# Designing a minibinder for phosphohistidine phosphatase SixA

The target is phosphohistidine phosphatase SixA from Planctomycetota, possibly a single domain of it.

Target sequence: MRLLLIRHARAASSHHLPDAERPLTAEGRSEFERVARVVIDNGVTPGFIFYSPARRTTETASILAAVSGLPAHALDIAPWLALGSGCEEVLPRLAQLPSEVTALVGHEPIMSSLTSMLTGSGRLSFSPGTSACLEFDRKIEVGQGRLLWLLEPR

Starting binder: MIPEWAKPVVKNLEEDFKSEAEVSVSDDGVVVVDLLDPNADDDDPDRLTFYLYGPDSRRPPDRFSL

In silico complex, binder last:
């Protein structure tokens, strides 16, 4: 079983927009399209995507879905990934995932906190568009994950 | 110097980006792969960095294990 933890791609700083309505930049889209292609080419094609209820996370999830060839019903909005959510909101949702490869698209600091907690590794920073791949033998449990790789666009 | 377990992943990355990777290995065995377009401008717009962990790396080396 594999879990993809993804921080949304680079988003605009638009001062005239509410935070939840900030779109991805053109650069952020291009960077993440390359990231998503690499993820798939390394044999980590998601069968389902959960994403935070913000425009930037929605757009990031849509890019991943398009590159992965996923239908609309393989994506679902996840309020438990919203900005300000903690591991205590997320961890119970990981008990019954709909796919052998599931992606979570969210924000910092939760992505680095989840990665550290699930693998027992030191905290790794997620710049915008960063993807981490975690592997589990049977089910997702704290401290039982193996960090296979972390990909950072720069 | 690249570990055998990392070579297939590095090759796949180079093929995906149609670019040669700059690869280094940290003292704790983390393979760092920098992909860049050799014709890119100095603005560095298309760089990707991968941090690859070995098959038995359940935990990266703890910085407090000194």
């Amino acid at each position: 079983m594999r879990l993809l933890l993804i921080r949304h791609a680079r988003a605009a700083s638009s001062h005239h927009l509410p935070d939840a309505e900030r779109p991805l930049t053109a650069e952020g889209r291009s960077e993440f399209e390359r990231v998503a292609r690499v993820v798939i080419d390394n044999g980590v094609t998601p069968g389902f995507i959960f994403y935070s209820p913000a425009r930037r996370t929605t757009e990031t999830a849509s890019i991943l879905a398009a590159v992965s060839g996923l239908p609309a019903h393989a994506l679902d909005i996840a309020p438990w990934l919203a900005l300000g959510s903690g591991c205590e909101e997320v961890l119970p949702r990981l008990a019954q995932l709909p796919s052998e490869v599931t992606a979570l698209v969210g924000h910092e600091p939760i992505m680095s906190s989840l990665t550290s907690m699930l693998t027992g590794s030191g905290r790794l920073s997620f710049s915008p568009g960063t993807s981490a791949c975690l592997e589990f033998d049977r089910k997702i449990e704290v401290g039982q994950g193996r960090l296979l790789w972390l990909l950072e666009p720069r | 110097m690249i570990p055998e377990w990392a070579k297939p992943v590095v090759k796949n990355l180079e093929e995906d980006f149609k670019s040669e990777a700059e690869v280094s290995v940290s003292d704790d065995g983390v393979v760092v792969v920098d992909l860049l377009d050799p014709n890119a401008d100095d603005d560095d717009p298309d760089r990707l960095t991968f941090y690859l962990y070995g098959p038995d790396s359940r935990r990266p080396p703890d910085r407090f294990s000194l």

All structures and binding changes described here come from computation, not experiment.

## The binding strand and its flanking loops

The first variant combines p.Asp16Gln and p.Phe50Pro, and the modelled interaction gets weaker. In the starting binder, Asp16 lies against the target's like-charged Asp41, while Phe50, in the third strand, rests on target Val38 and Leu151. The variant cannot be placed reliably on the target. Proline lacks a backbone NH and suits strands poorly, so it is the likelier cause. The starting binder remains the reference, the best design so far and the basis for the next variant.

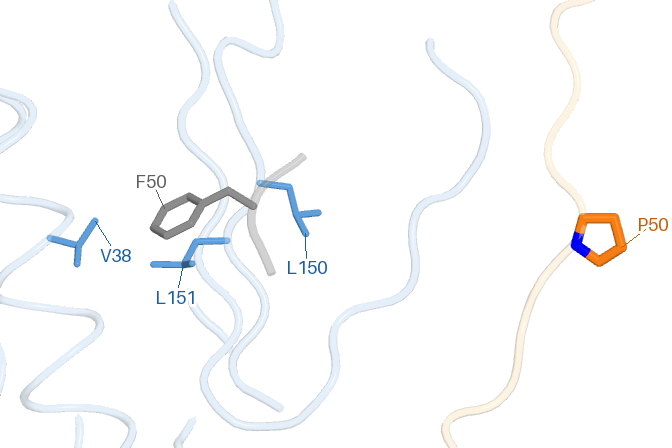
Binder p.Phe50Pro laid onto the earlier pose, with the old side chain gray, the new one orange, and target Val38, Leu150 and Leu151 blue. Throughout, dashed lines are the polar contacts of just the one model drawn; some don't hold up in repeat predictions, and the text doesn't count them.

With p.Asp16Glu, p.Asn39Phe and p.Asp46Arg, computed binding goes up sharply. Binder Asp46 formed a salt bridge with target Arg34. Arg46 pairs with target Glu31 instead and lies along Arg10 and Arg154, despite their shared charge. The binder's new Phe39 covers target Arg34, plausibly because a flat ring suits arginine's flat end, while Glu16 stays near target Asp41. No single replacement can be credited, and all three enter the reference.

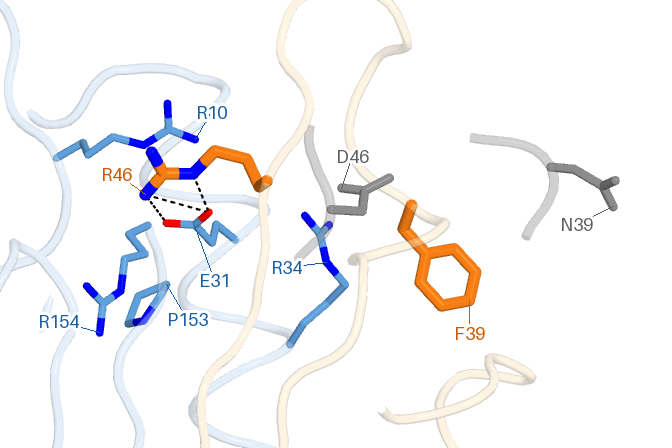
Binder p.Asp46Arg and p.Asn39Phe with target Arg10, Glu31, Arg34 and Arg154.

The predicted effect of p.Thr49Ala, p.Tyr53Phe and p.Arg58Glu is negative. Binder Ala49 keeps its backbone hydrogen bond to target Glu152, but the pose moves and Phe53 loses the one Tyr53 made to target Leu148. Binder Glu58 gives up a hydrogen bond to target Gly143, and Arg46 parts from target Glu31. Any of these losses could contribute.

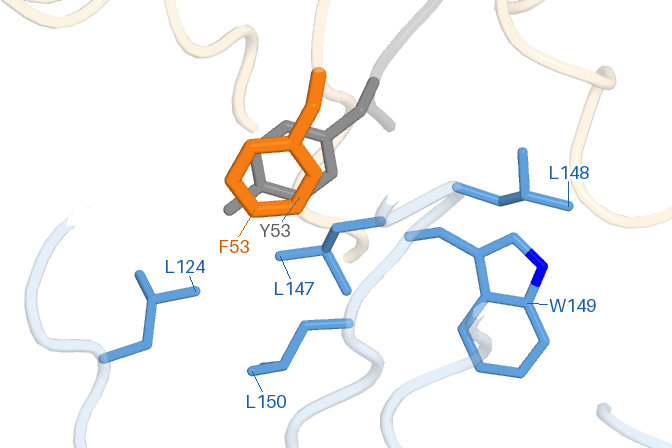
Binder p.Tyr53Phe beside target Leu124, Leu147, Leu148 and Trp149.

Next come p.Glu16Asp, p.Arg46Lys and p.Leu52Ile, which make the modelled interaction much weaker. Binder positions 16 and 52 only graze the target. In an altered pose, Lys46 lies against target Arg34 and lacks arginine's salt bridge to Glu31, suggesting that positive charge alone may not suffice here.

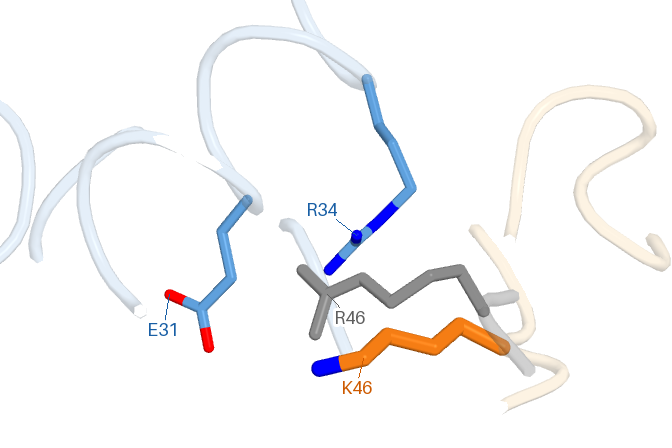
Binder p.Arg46Lys near target Glu31 and Arg34, with the old binder laid onto the new pose.

Computed binding goes down with p.Arg47Val, p.Tyr51Trp and p.Arg59Trp. Binder positions 47 and 51 retain their backbone hydrogen bonds to target Arg154 and Leu150, and Trp59 gains contact with target Thr119, Ser121 and Leu147. The binder shifts, but the contacts do not explain the decline.

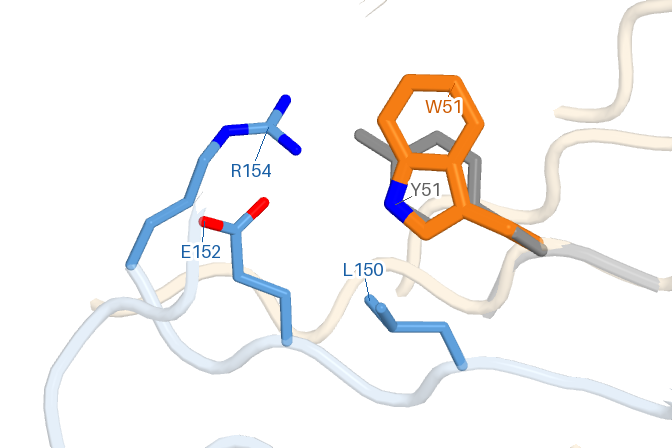
Binder p.Tyr51Trp with target Leu150, Glu152 and Arg154.

The pair p.Val9Thr and p.Phe50Met leaves predicted binding essentially unchanged. Binder position 9 only brushes target Asn42 either way. Met50 loses phenylalanine's contacts with target Val38 and Leu150 but holds Trp149 and Leu151, so a flexible nonpolar chain appears adequate. Neither replacement is kept.

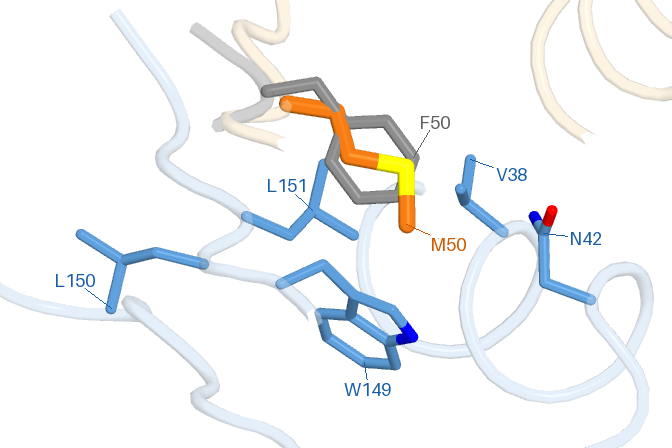
Binder p.Phe50Met among target Val38, Trp149, Leu150 and Leu151.

For p.Arg46Met with p.Tyr53Lys, the predicted effect is negative. Binder Met46 cannot form a salt bridge and has no lasting contact. Lys53 leaves the nonpolar patch of target Leu147, Leu148 and Trp149, and its backbone bonds to Leu150 instead of Leu148. The strand seems to slip out of its former register.

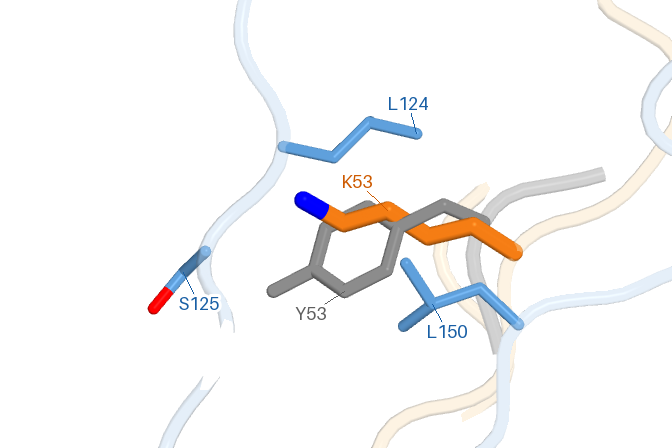
Binder p.Tyr53Lys near target Leu124, Ser125 and Leu150, with the old binder laid onto the new pose.

## The face toward the target helix

Introducing p.Glu16Asp and p.Phe39Asp weakens the modelled interaction. Binder Asp16 only skims target Asp41 and Asn42. Asp39 might be expected to attract target Arg34, yet it hardly reaches the residue that Phe39 covered. Losing that cover may be part of the cost.

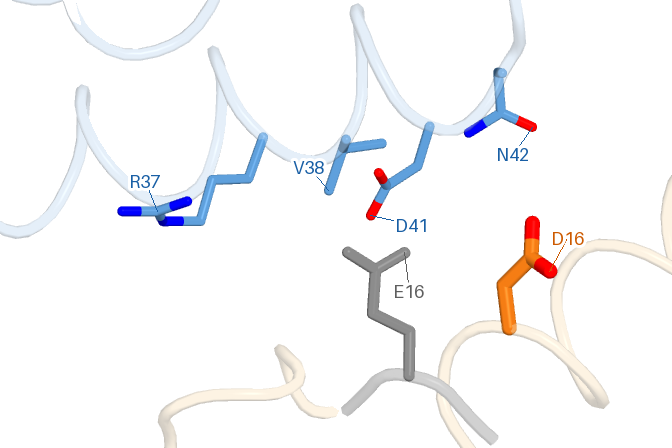
Binder p.Glu16Asp facing target Arg37, Val38, Asp41 and Asn42.

Computed binding falls steeply with p.Leu13Lys and p.Phe17Leu, both in the binder's first helix. Lys13 gains a hydrogen bond to target Asn42, and Leu17 still meets target Val38. However, the pose changes, and binder Phe39 leaves target Arg34. A charge and a smaller side chain beside the nonpolar Val38 probably seat the helix less well.

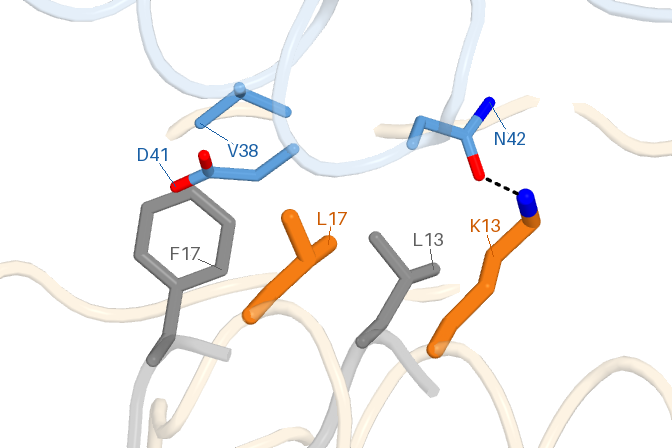
Binder p.Phe17Leu and p.Leu13Lys near target Val38, Asp41 and Asn42, with the old binder laid onto the new pose.

## The middle and end of the strand

The replacements p.Phe50Arg, p.Tyr51Phe and p.Tyr53Phe have a strongly negative predicted effect. In the reference, these binder positions cover the target strand from Leu147 to Leu151, whereas the variant finds no dependable binding position. Arg50 is the main suspect, since it would put a charge among target Val38, Trp149 and Leu151.

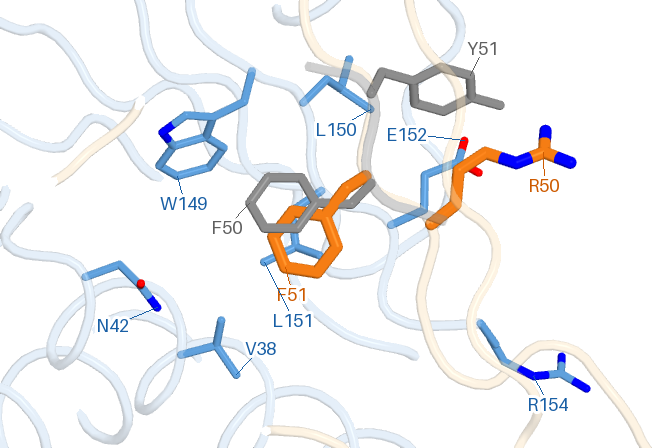
Binder p.Phe50Arg and p.Tyr51Phe with target Val38, Trp149, Leu150 and Leu151.

With p.Phe50Ile and p.Tyr53Ala, the modelled interaction gets far weaker, and the binder's placement is again uncertain. Both new side chains are nonpolar, but isoleucine is shorter and branched, and alanine could cover little of target Leu147 and Trp149. Size and shape seem to matter too.

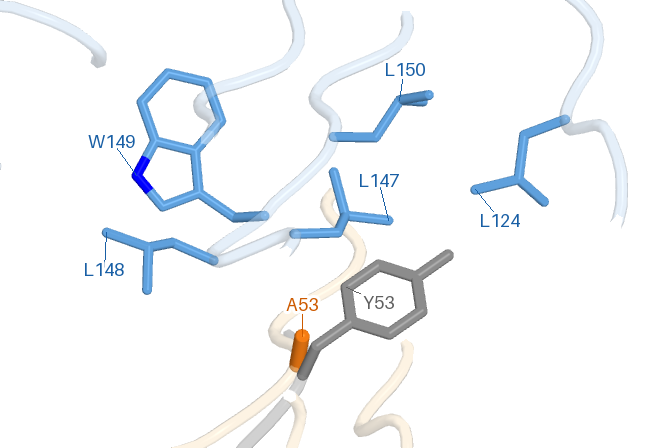
Binder p.Tyr53Ala beside target Leu147, Leu148 and Trp149.

Combining p.Arg46Leu and p.Tyr53Met lowers computed binding. Binder Leu46 touches target Glu31, Arg34 and Pro153 but offers no charge to pair with Glu31. Met53 preserves the backbone bond to target Leu148, yet packs only against Leu147, where the ring also reached Leu148 and Trp149.

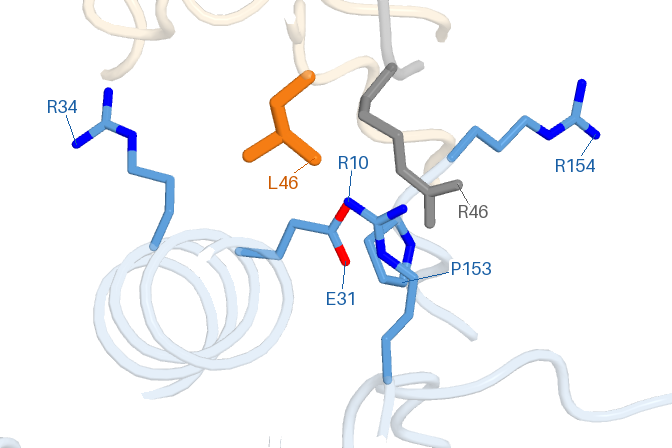
Binder p.Arg46Leu with target Arg10, Glu31, Arg34 and Pro153.

A variant carrying p.Phe50Tyr, p.Tyr53Asn and p.Arg58Asn shows a large drop in predicted binding. Binder Tyr50 hydrogen-bonds to target Asn42 but loses Val38 as the pose shifts. Asn53 scarcely meets target Leu147, and Asn58 loses the bond to target Gly143. The added polar contact apparently cannot repay the lost packing.

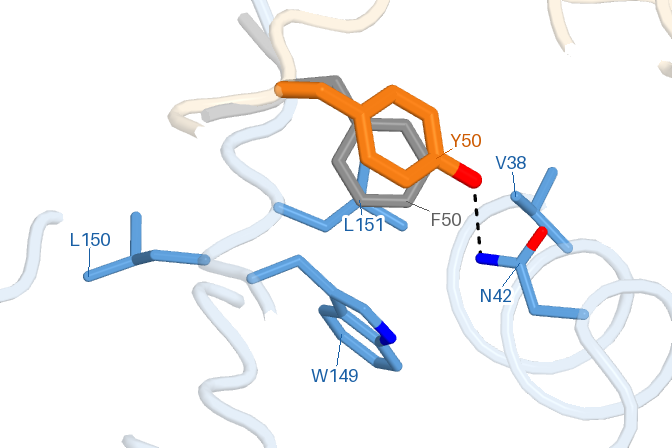
Binder p.Phe50Tyr among target Val38, Asn42, Trp149 and Leu151.

With p.Phe50Met, p.Tyr51Phe and p.Tyr53Phe, the modelled interaction gets stronger, and this variant becomes the reference. Binder Met50 sits on target Trp149 and Leu151. Both phenylalanines preserve the tyrosines' packing and backbone bonds, and binder Arg59 regains contact with target Gly120. Because Met50 made little difference alongside Thr9, the gain may come from removing hydroxyls next to nonpolar surface. The earlier variant with these same phenylalanines and Arg50 differs only at position 50, which ties its poor prediction to the arginine.

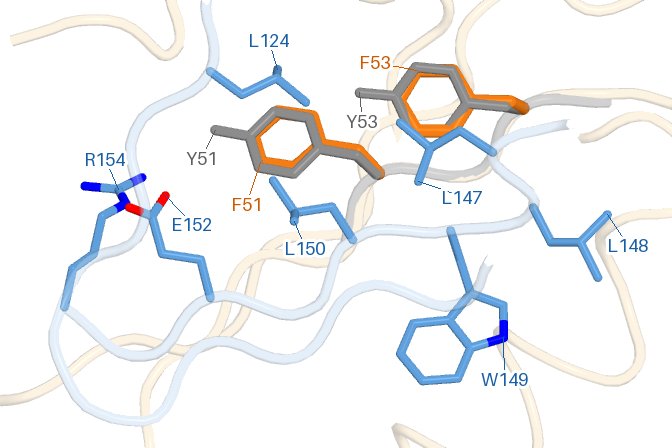
Binder p.Tyr53Phe and p.Tyr51Phe along target Leu147, Leu148, Trp149 and Leu150.

## The rim of the interface

Computed binding goes down sharply with p.Asp34Glu, p.Met50Leu and p.Ser65Asp. Binder Leu50 contacts the same target residues as methionine. Glu34, though still acidic, loses the salt bridge to target Arg154, and Asp65 loses serine's hydrogen bond to the backbone of target Arg123. Either loss may matter, as may leucine's different shape.

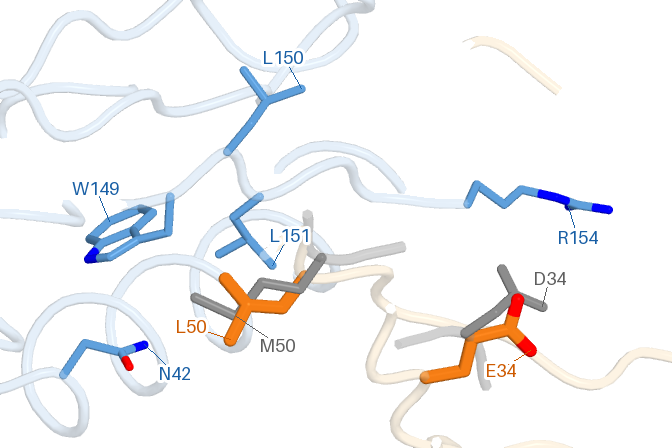
Binder p.Met50Leu and p.Asp34Glu with target Trp149, Leu151 and Arg154.

The predicted effect of p.Asp34Ser, p.Asp37Phe and p.Pro60Ala is roughly neutral, so the reference stands. Binder Ser34 also lacks the bridge to target Arg154, which therefore seems dispensable. Ala60 keeps target Leu124 but loses Ser121 and Leu147. Binder Phe37 trades a salt bridge with target Arg34 for packing on Glu31, Arg34 and Pro153, while binder Glu16 takes over the pairing with Arg34. Gains and losses may cancel.

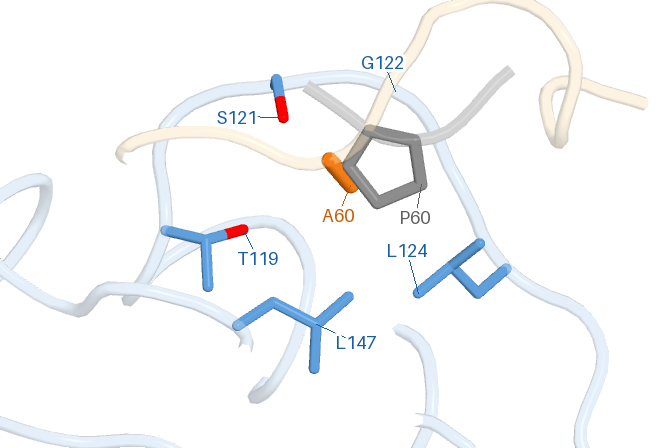
Binder p.Pro60Ala near target Ser121, Leu124 and Leu147.

Together, p.Asp37Trp, p.Leu48Gln and p.Phe64Tyr greatly weaken the modelled interaction and leave no trustworthy pose. In the reference, binder Asp37 pairs with target Arg34, Leu48 rests on target Leu151 and Pro153, and Phe64 lies on target Leu124 and Leu150. Adding polar groups at two nonpolar contacts could be responsible, as could tryptophan's bulk.

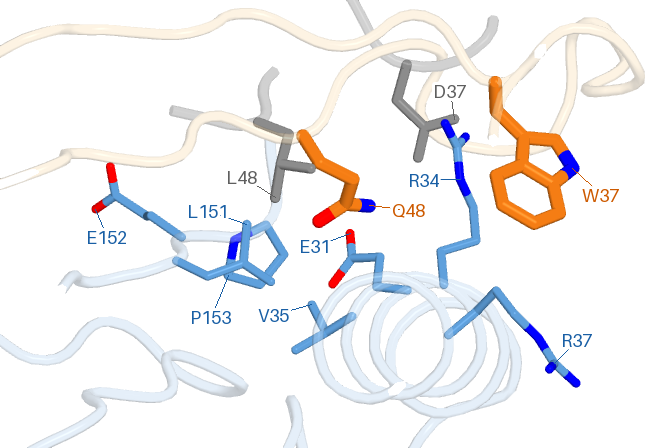
Binder p.Leu48Gln and p.Asp37Trp with target Glu31, Arg34, Leu151 and Pro153.

Computed binding holds about level with p.Asp37Glu, p.Leu48Ile and p.Phe51Leu, and none is retained. Binder Glu37 maintains the salt bridge to target Arg34. Ile48 keeps target Pro153 but loses Leu151, and Leu51 keeps its backbone bond to target Leu150 without the ring's packing. These positions seem to tolerate side chains of similar character.

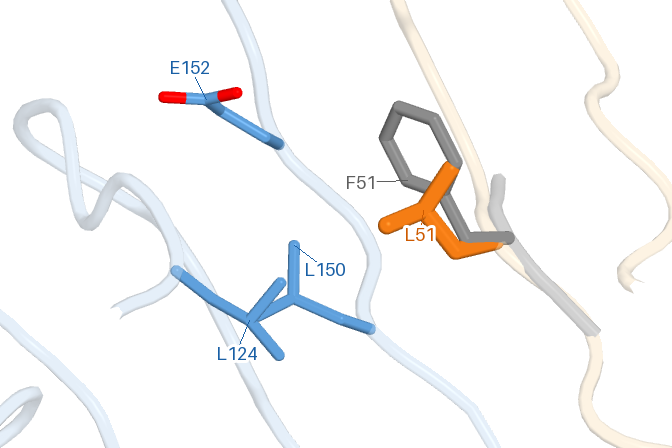
Binder p.Phe51Leu beside target Leu124, Leu150 and Glu152.

For p.Ser57Ile with p.Arg63Lys, the predicted effect is positive, and both are kept. Binder Ser57 only grazed target Leu147, and neither Ile57 nor either residue at position 63 holds a persistent contact. Direct contacts do not account for this gain.

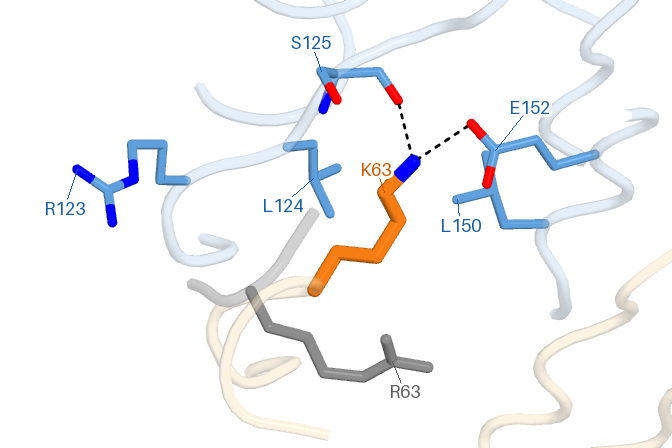
Binder p.Arg63Lys near target Arg123, Leu124 and Ser125.

## What the target asks of a binder

That last variant is the best overall, with a confidently modelled interface and far stronger predicted binding than the starting design.

Final binder: MIPEWAKPVVKNLEEEFKSEAEVSVSDDGVVVVDLLDPFADDDDPRRLTMFLFGPDIRRPPDKFSL

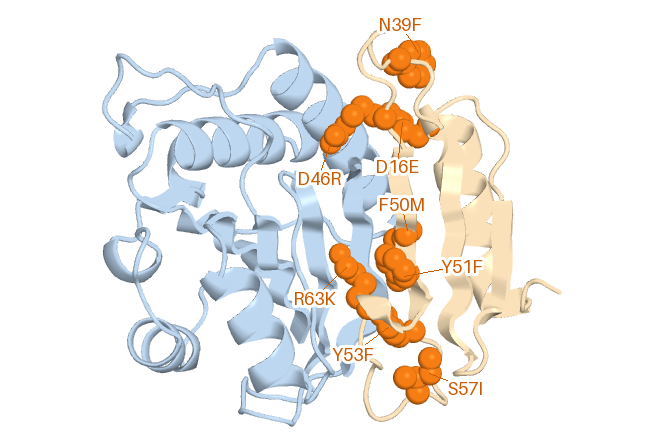
The final complex, with the target pale blue, the binder pale orange, and side chains that differ from the start as orange spheres.

The predictions favor a binder strand that pairs with the target's, through backbone hydrogen bonds from binder positions 47, 49, 51 and 53 to target Arg154, Glu152, Leu150 and Leu148. Its packing side chains do best when nonpolar: leucine or isoleucine at 48, methionine or phenylalanine at 50, phenylalanine or leucine at 51, and an aromatic ring at 53 over target Leu147 and Trp149.

Against the target helix, they favor binder Leu13 and Phe17 on Val38, Phe39 on Arg34, and Arg46 paired with Glu31. Binder position 37 accepts an acid that pairs with Arg34 or a phenylalanine that packs on it.

The clearest thing to avoid is arginine at binder position 50. Proline, tyrosine, isoleucine or leucine there, a nonaromatic residue at 53, glutamine at 48, and the loss of Arg46 all accompany weaker predicted binding, although each was tested only alongside other replacements.